# A nanobody against a DUF6916 domain-containing protein from Roseovarius

The surface this nanobody covers on the Roseovarius DUF6916 domain-containing protein is made of β-strands and adjoining loops, with small hydrophobic and aromatic side chains set among polar and acidic ones. Every gain, loss and unchanged result below is a computed estimate, as is every structure, and nothing has been measured.

Target sequence: MKLTAALFEPHVGEDIIVHLDDGTPFPLKLENVNRATGPTAQGPDTDAADCTVFSLGLAGPPQPVIKALTYPMTLPGHDPIHLFISPHAQDDDATYYNIAVT

Starting nanobody: QVQLQESGGGLVQAGGSLRLSCAASGSKFRINDMGWYRQAPGKEREFVAGIYFLGDTLYADSVKGRFTISRDNAKNTVYLQMNSLKPEDTAVYYCAVPGFTTAGYPFDDPDNIDYWGQGTQVTVSS

In silico complex, binder last:
């Protein structure tokens, strides 16, 4: 399945389940989908339904912080997908993660 | 709005050392990816060093083995220890906080940086 920004956008505000190496389900809230702009975008119209260059912003509890790795992930209503995720920021309320899809 | 303030620049002889500091204020985040760039006169701004949220580091080839990036999360401050300085290290050094990236590396394109500091001059005399 080819991943597009449009696949994820309806799920903003919902959990994506990251399946850790020990099988533990680790819910992360999908906070935003950021479509690529400029030279890496698919032409001048980055609003196309088939935008394949984008990033996901996700939030989880402040602890534990999961390692930057590729994990199986479950998006509601879809088969599991494998994506690289990394923590990039943390505040009192949450640890924030980024997934870059290229 | 994040504000970044660099300090620690100055004039040093070749072979010498300097330690740069970058204090972050106004940030929502207590911990984030941070890095250093530099710009010599007449040249484009180039990546120097970065430190990821988890503490992993990345260096430009030209500074590997001489420069060390580190972070003090309690002070919300990132440091660049610059040893064995060369005249070609002369530049304005900028602290940087990356944003969105489509290339997988937040630091390898200056256009991916959301916040820049004001810069601090480092001059290495021969």
């Amino acid at each position: 399945m080819k991943l597009t920004a449009a696949l994820f956008e309806p799920h903003v505000g919902e959990d994506i389940i990251v399946h850790l190496d020990d099988g533990t389900p680790f819910p992360l809230k999908l906070e935003n989908v950021n479509r690529a702009t400029g030279p890496t975008a698919q032409g001048p119209d980055t609003d196309a339904a088939d935008c394949t260059v984008f990033s996901l912003g996700l939030a989880g509890p402040p602890q534990p912080v999961i390692k930057a790795l590729t994990y199986p992930m479950t998006l509601p209503g879809h088969d599991p997908i494998h994506l690289f995720i990394s923590p990039h920021a943390q505040d009192d309320d949450a640890t924030y993660y980024n997934i870059a899809v290229t | 709005q994040v504000q970044l303030q660099e300090s620690g620049g100055g004039l040093v002889q070749a072979g010498g050392s300097l330690r740069l500091s970058c204090a972050a204020s106004g940030s929502k985040f207590r911990i984030n990816d941070m890095g250093w760039y530099r710009q010599a006169p007449g040249k484009e701004r180039e990546f120097v060093a970065g430190i990821y949220f988890l503490g992993d580091t990345l260096y430009a080839d030209s500074v590997k083995g001489r420069f060390t990036i580190s972070r003090d999360n309690a002070k919300n401050t990132v440091y660049l220890q610059m040893n064995s300085l060369k005249p070609e290290d002369t530049a304005v050094y900028y602290c940087a906080v990356p944003g969105f990236t489509t290339a997988g590396y937040p630091f390898d394109d200056p256009d991916n940086i959301d916040y820049w500091g004001q810069g601090t001059q480092v001059t290495v005399s021969s």

Residues are numbered sequentially along each chain, without an antibody numbering scheme. The starting nanobody, our first running best, cannot be placed reliably on the target.

1. D33A in CDR1, compared with the running best, is predicted to reduce affinity for the target. The replacement trims a carboxylate back to a methyl group, but neither version has a dependable pose, so no contact can be blamed.

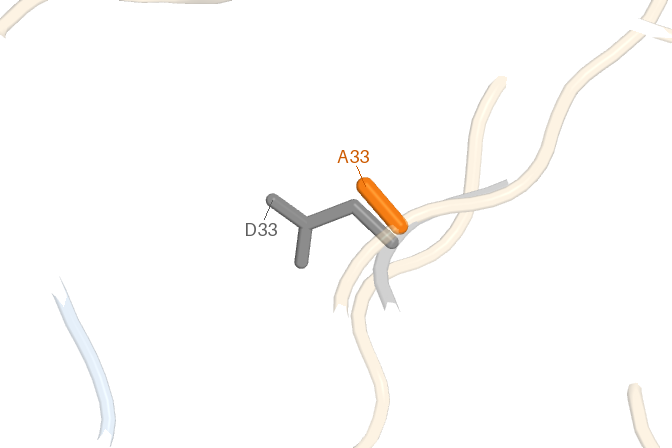
D33A with the old binder laid onto the new pose, the old side chain gray and the new one orange, and no target residue (blue elsewhere) near enough to draw. These views use one predicted model apiece and draw its polar contacts as dashes; the text goes by what most predictions agree on, which may be fewer bonds.

2. Between the running best and the D33T/F53Q/L54Y mutant, the better predicted binder is the running best. CDR1 loses a charge, while CDR2 gives up one aromatic ring and gains another next door. The placement remains too uncertain to explain the loss.

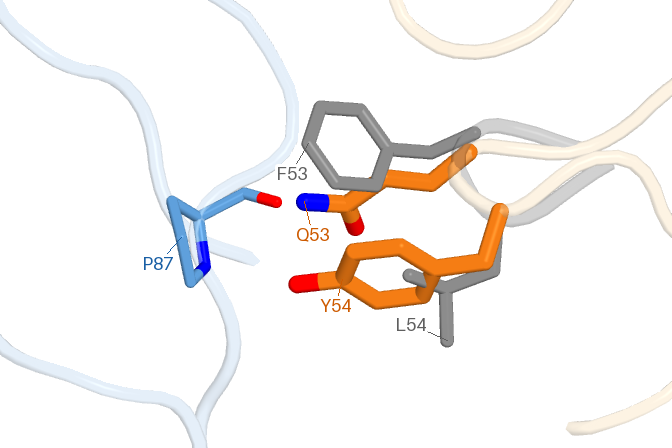
F53Q and L54Y near target Pro87, with the old binder laid onto the new pose.

3. F29L/D33S/F100L seems, by prediction, to leave affinity about intact. Two phenylalanines become leucines and an aspartate becomes serine, again without a trustworthy pose to interpret. The starting sequence stays.

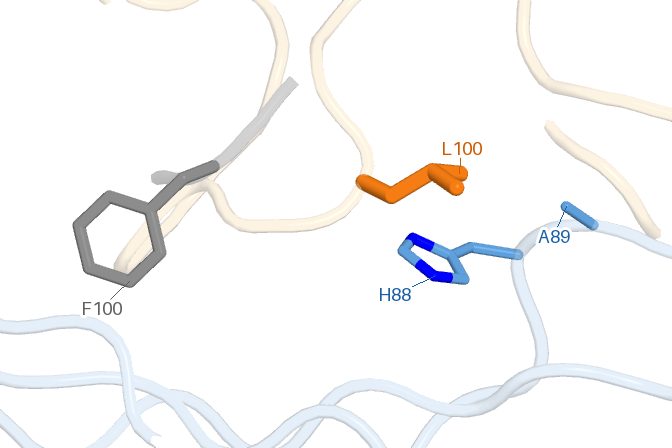
F100L near target His88 and Ala89, with the old binder superposed on the new pose.

4. It would seem that D33S/F53S/F100D leaves predicted affinity lower. Exchanging two rings for small polar groups may remove useful hydrophobic surface, though there is no settled interface against which to check that idea.

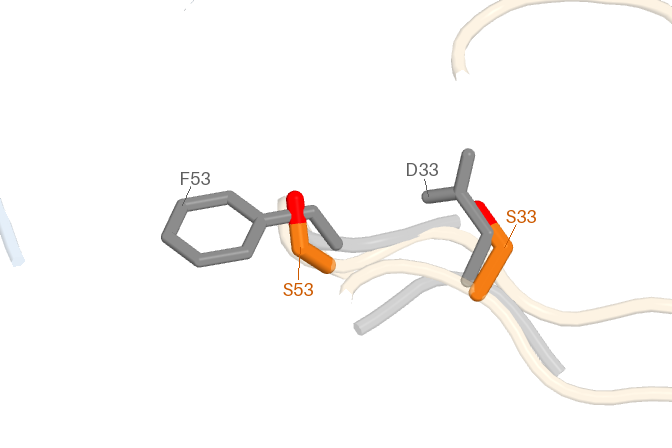
F53S and D33S, with the old binder superposed and no target residue within drawing range.

5. N32A/L54D/F100Y makes the nanobody bind the target better in the prediction. A defined pose now appears, with binder Ala32 against target Ala89 and binder Tyr100 against target His88 and Asn98, while binder Asp54 finds no consistent partner. Tyrosine, a ring with a polar tip, plausibly suits those polar neighbours, but the credit cannot be divided. All three replacements carry forward.

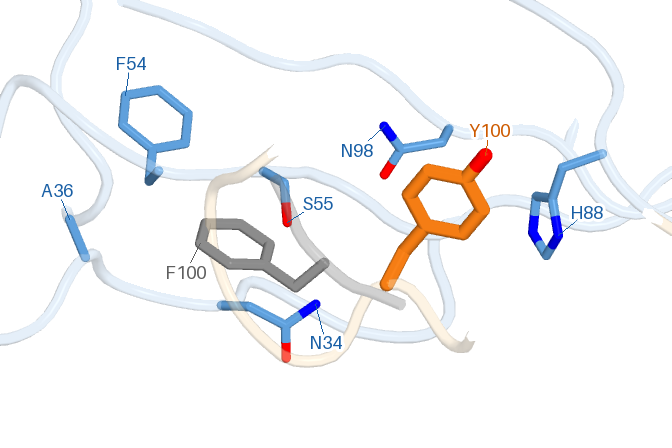
F100Y among target Asn34, Ala36, Phe54, Ser55, His88 and Asn98.

6. As a mutant of the running best, R30H/D33N/F53N is predicted to be a far weaker binder. Beforehand, binder Arg30 forms a salt bridge with target Asp92 and a main-chain hydrogen bond with target Gln90, and binder Asp33 pairs its backbone with that of target His88. Binder Phe53 lies across target Val65 and the stretch from Pro87 to Gln90. The mutant has no reliable pose, perhaps because the charge pair and the broad aromatic contact go together.

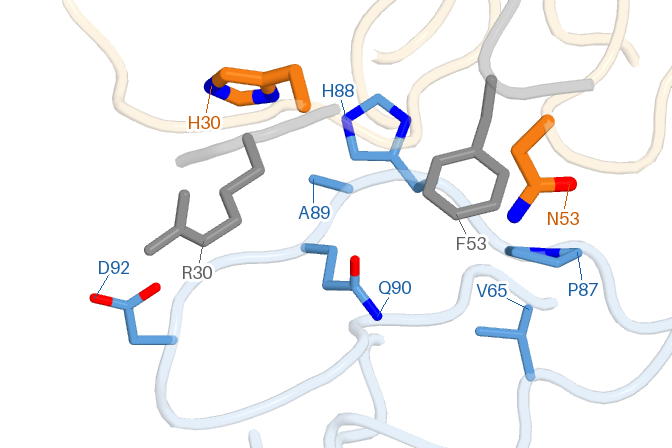
F53N and R30H with target Val65, Pro87 to Gln90, and Asp92.

7. A103S in CDR3, compared with the running best, is predicted to enhance affinity. Binder Ala103 grazes target Val53, whereas the serine grazes target Ala100, which hardly explains the gain. Elsewhere, binder Ile31 now rests on target Gln90 and binder Tyr100 reaches target Asn32 and Gly57, so the benefit may come from a subtle reseating of the loops. Ser103 is kept.

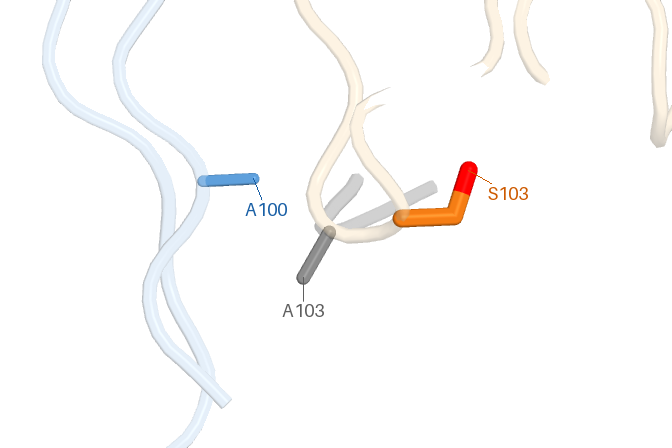
A103S beside target Ala100, with the old binder laid onto the new pose.

8. Of the running best and the F29Y/Y100R/T102I mutant, the running best is expected to bind better. Binder Tyr29 keeps the phenylalanine's contacts with target Ala89 and Tyr96, and binder Ile102 extends the threonine's footprint on target Ala36 and Phe54 to Asn34, Val53 and Ser55. Binder Arg100, however, offers only a hydrogen bond to target Asn32, where the tyrosine covers target Asn32, Asn34, Gly57, His88 and Asn98. Losing that ring probably outweighs the added packing.

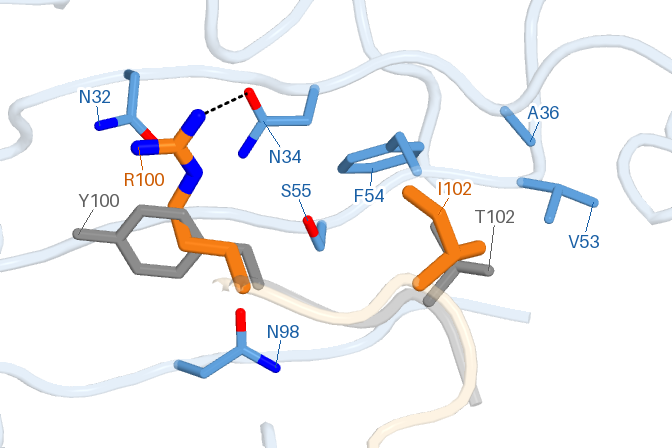
T102I and Y100R with target Asn32, Asn34, Ala36, Val53, Phe54, Ser55 and Asn98.

9. I31V/Y100K/S103P seems to diminish computed affinity. Binder Val31 keeps the backbone bond to target Gln90 but loses the packing, and binder Lys100 merely brushes target Asn34. Binder Pro103 settles on target Ala36, Val53 and Phe54, yet the pose shifts. Hydrogen bonds from binder Lys28 to target Tyr96 and from binder Thr101 to target Asn98 disappear, and binder Thr102 leaves target Ala36. Both the missing ring and a stiffer CDR3 could contribute.

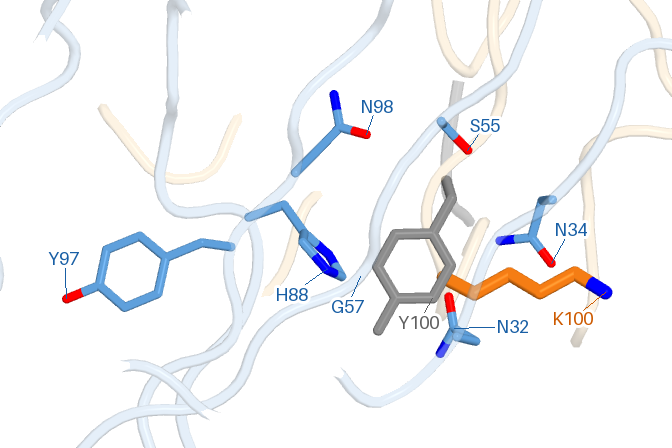
Y100K with target Asn32, Asn34, Ser55, Gly57, His88, Tyr97 and Asn98.

10. D33G/F53Y/T101R would seem to leave modelled affinity much lower. The pose becomes uncertain, and with it the backbone bonds from binder Asp33 to target His88 and from binder Thr101 to target Asn98. Glycine may loosen CDR1, the new hydroxyl may fit poorly near target Val65 and Pro87, or arginine may crowd the interface. This mutant cannot separate those possibilities.

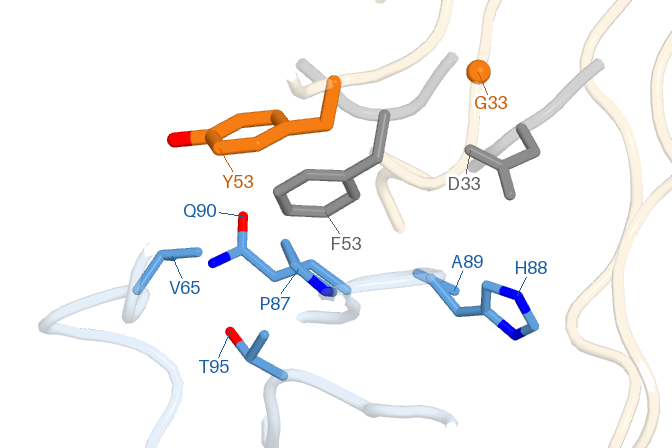
F53Y and D33G with target Val65, Pro87 to Gln90, and Thr95.

11. K28I/I31S/Y100H is predicted to make the nanobody bind worse. Binder Lys28 forms a salt bridge with target Asp91 and a hydrogen bond to target Tyr96, whereas isoleucine only skims the aspartate. Binder Ser31 retains the backbone bond to target Gln90 without the packing, and the smaller ring of binder His100 leans only on target Asn34. Each replacement gives something up, so all may share in the loss.

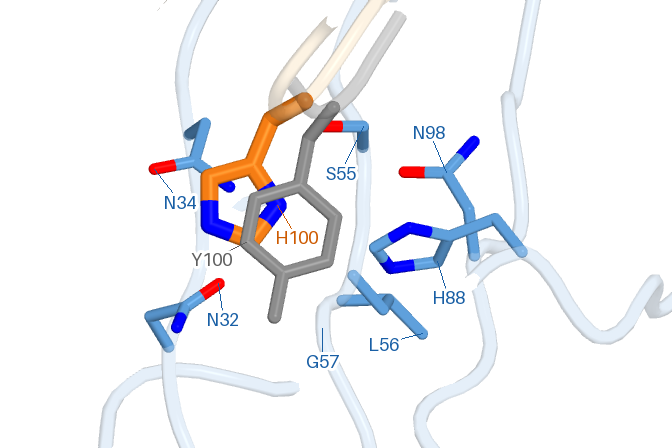
Y100H with target Asn32, Asn34, Ser55 to Gly57, His88 and Asn98.

12. As a mutant of the running best, I31N/A32F/G104Y is a weaker predicted binder. Binder Tyr104 and its neighbour Tyr105 gain contact with target Phe84, binder Phe29 reaches target Gln90, and binder Phe32 sits on target Ala89. Against that, binder Asn31 keeps only its backbone bond to target Gln90, and binder Lys28 no longer lies snugly against target Asp91. The added aromatic surface apparently fails to repay the changes in CDR1.

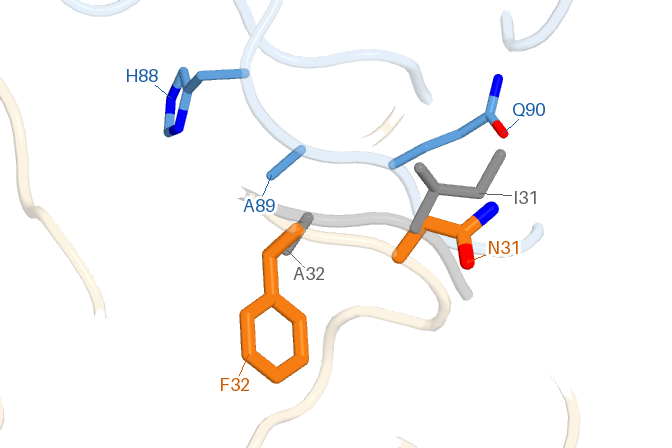
I31N and A32F beside target His88, Ala89 and Gln90.

13. D33P/Y52T/L58E, compared with the running best, is predicted to enhance affinity. Binder Pro33 stays against target His88 but loses the aspartate's backbone hydrogen bond, and binder Tyr100 slips off target Asn32. Binder positions 52 and 58 have no lasting target contact before or after. The contacts do not explain the gain, although proline might preorganize the loop. All three replacements carry forward.

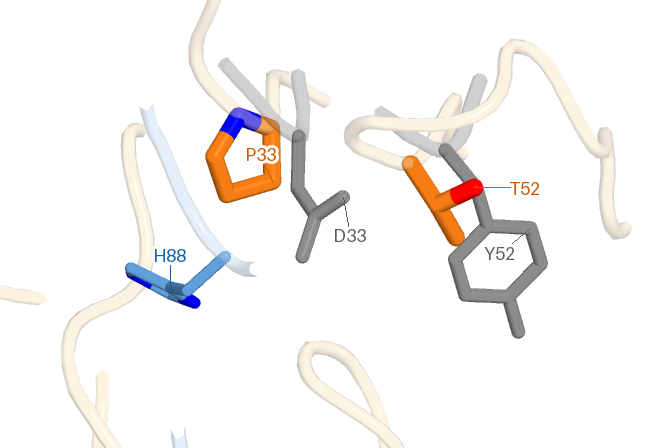
D33P and Y52T with target His88.

14. Between the running best and the F29Y/P33D/Y100F mutant, the better predicted binder is by far the running best. Binder Tyr29 holds the same target partners, Ala89 and Tyr96, while binder Asp33 regains its backbone bond to target His88 and binder Ala32 closes on target Ala89. Binder Phe100 keeps target Gly57, His88 and Asn98 and adds target Asn34. These contacts leave so large a drop unexplained; the lost proline or either hydroxyl change could matter.

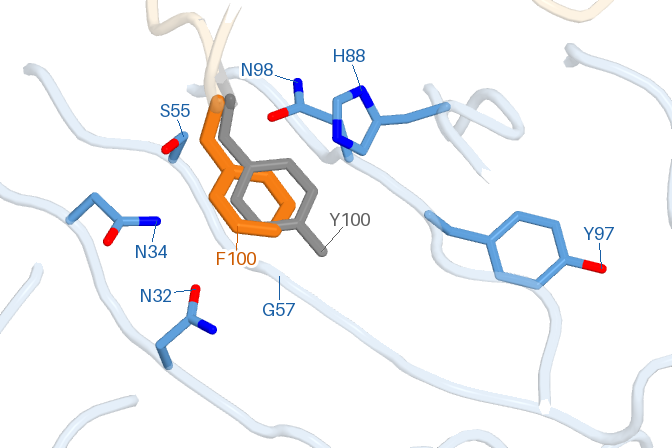
Y100F with target Asn32, Asn34, Ser55, Gly57, His88, Tyr97 and Asn98.

15. T101S/G104R/Y105N seems to enhance computed affinity. Binder Ser101 preserves the backbone hydrogen bond to target Asn98, and binder position 105 has no steady partner either way. Where binder Gly104 just reaches target Ala100, arginine lies against target Phe84, and binder Tyr100 recovers target Asn32. Arginine suits an aromatic neighbour, possibly through a cation–π interaction, though its share is not isolated. All three replacements are kept.

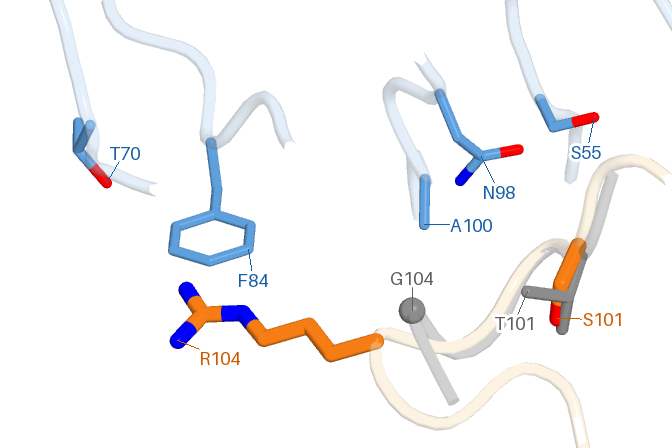
T101S and G104R with target Ser55, Thr70, Phe84, Asn98 and Ala100.

16. As a mutant of the running best, A32D is expected to be a weaker binder. Binder Ala32 lightly touches target His88 and Ala89, and aspartate keeps only the faint contact with the latter. A likely cost is bringing a carboxylate partly out of water with nothing to pair with. The alanine stays.

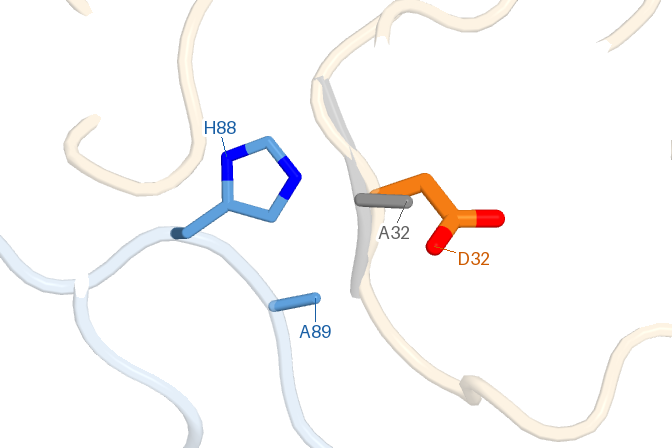
A32D beside target His88 and Ala89.

The best design overall is mutant 15, which is predicted to bind far better than the start and has a confidently modelled interface. It carries N32A, D33P, Y52T, L54D, L58E, F100Y, T101S, A103S, G104R and Y105N.

Final sequence: QVQLQESGGGLVQAGGSLRLSCAASGSKFRIAPMGWYRQAPGKEREFVAGITFDGDTEYADSVKGRFTISRDNAKNTVYLQMNSLKPEDTAVYYCAVPGYSTSRNPFDDPDNIDYWGQGTQVTVSS

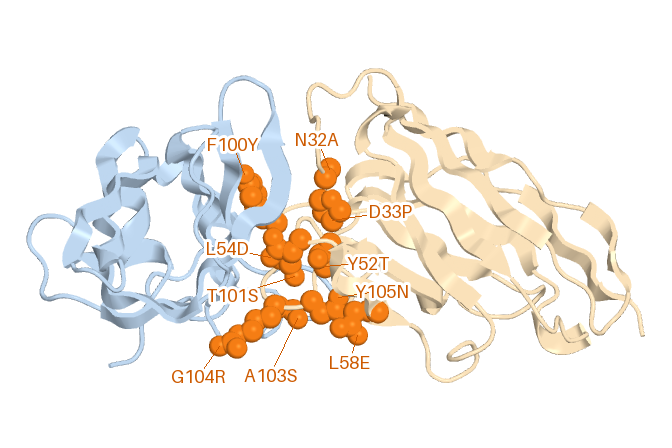
The whole final complex, with the target pale blue, the binder pale orange and the side chains that differ from the start as orange spheres.

The predictions favor a binder that runs CDR1 along the target from His88 to Asp92. Basic side chains at binder positions 28 and 30 meet target Asp91 and Asp92, and the backbones of binder Arg30 and Ile31 bond to target Gln90. The isoleucine also supplies packing that valine, serine and asparagine lack. Around this pairing, the preferred design places binder Phe29 on target Ala89 and Tyr96, a small neutral residue at binder position 32, binder Pro33 on target His88, and binder Phe53 over target Val65 and Pro87 to Gln90.

In CDR3 they favor binder Tyr100 across target Asn32, Gly57, His88 and Asn98, followed by small hydroxyl-bearing residues. Binder Ser101 makes a backbone bond to target Asn98, binder Thr102 covers target Ala36, Val53 and Phe54, and binder Ser103 is the only predicted gain traced to a single replacement. Binder Arg104 extends the interface to target Phe84.

On the binder, the clearest thing to avoid is aspartate at 32. The predictions also disfavor removing the charges at 28 and 30 or replacing Ile31, Phe53 or Tyr100, even with similar residues, although that advice rests on mutants carrying several replacements at once.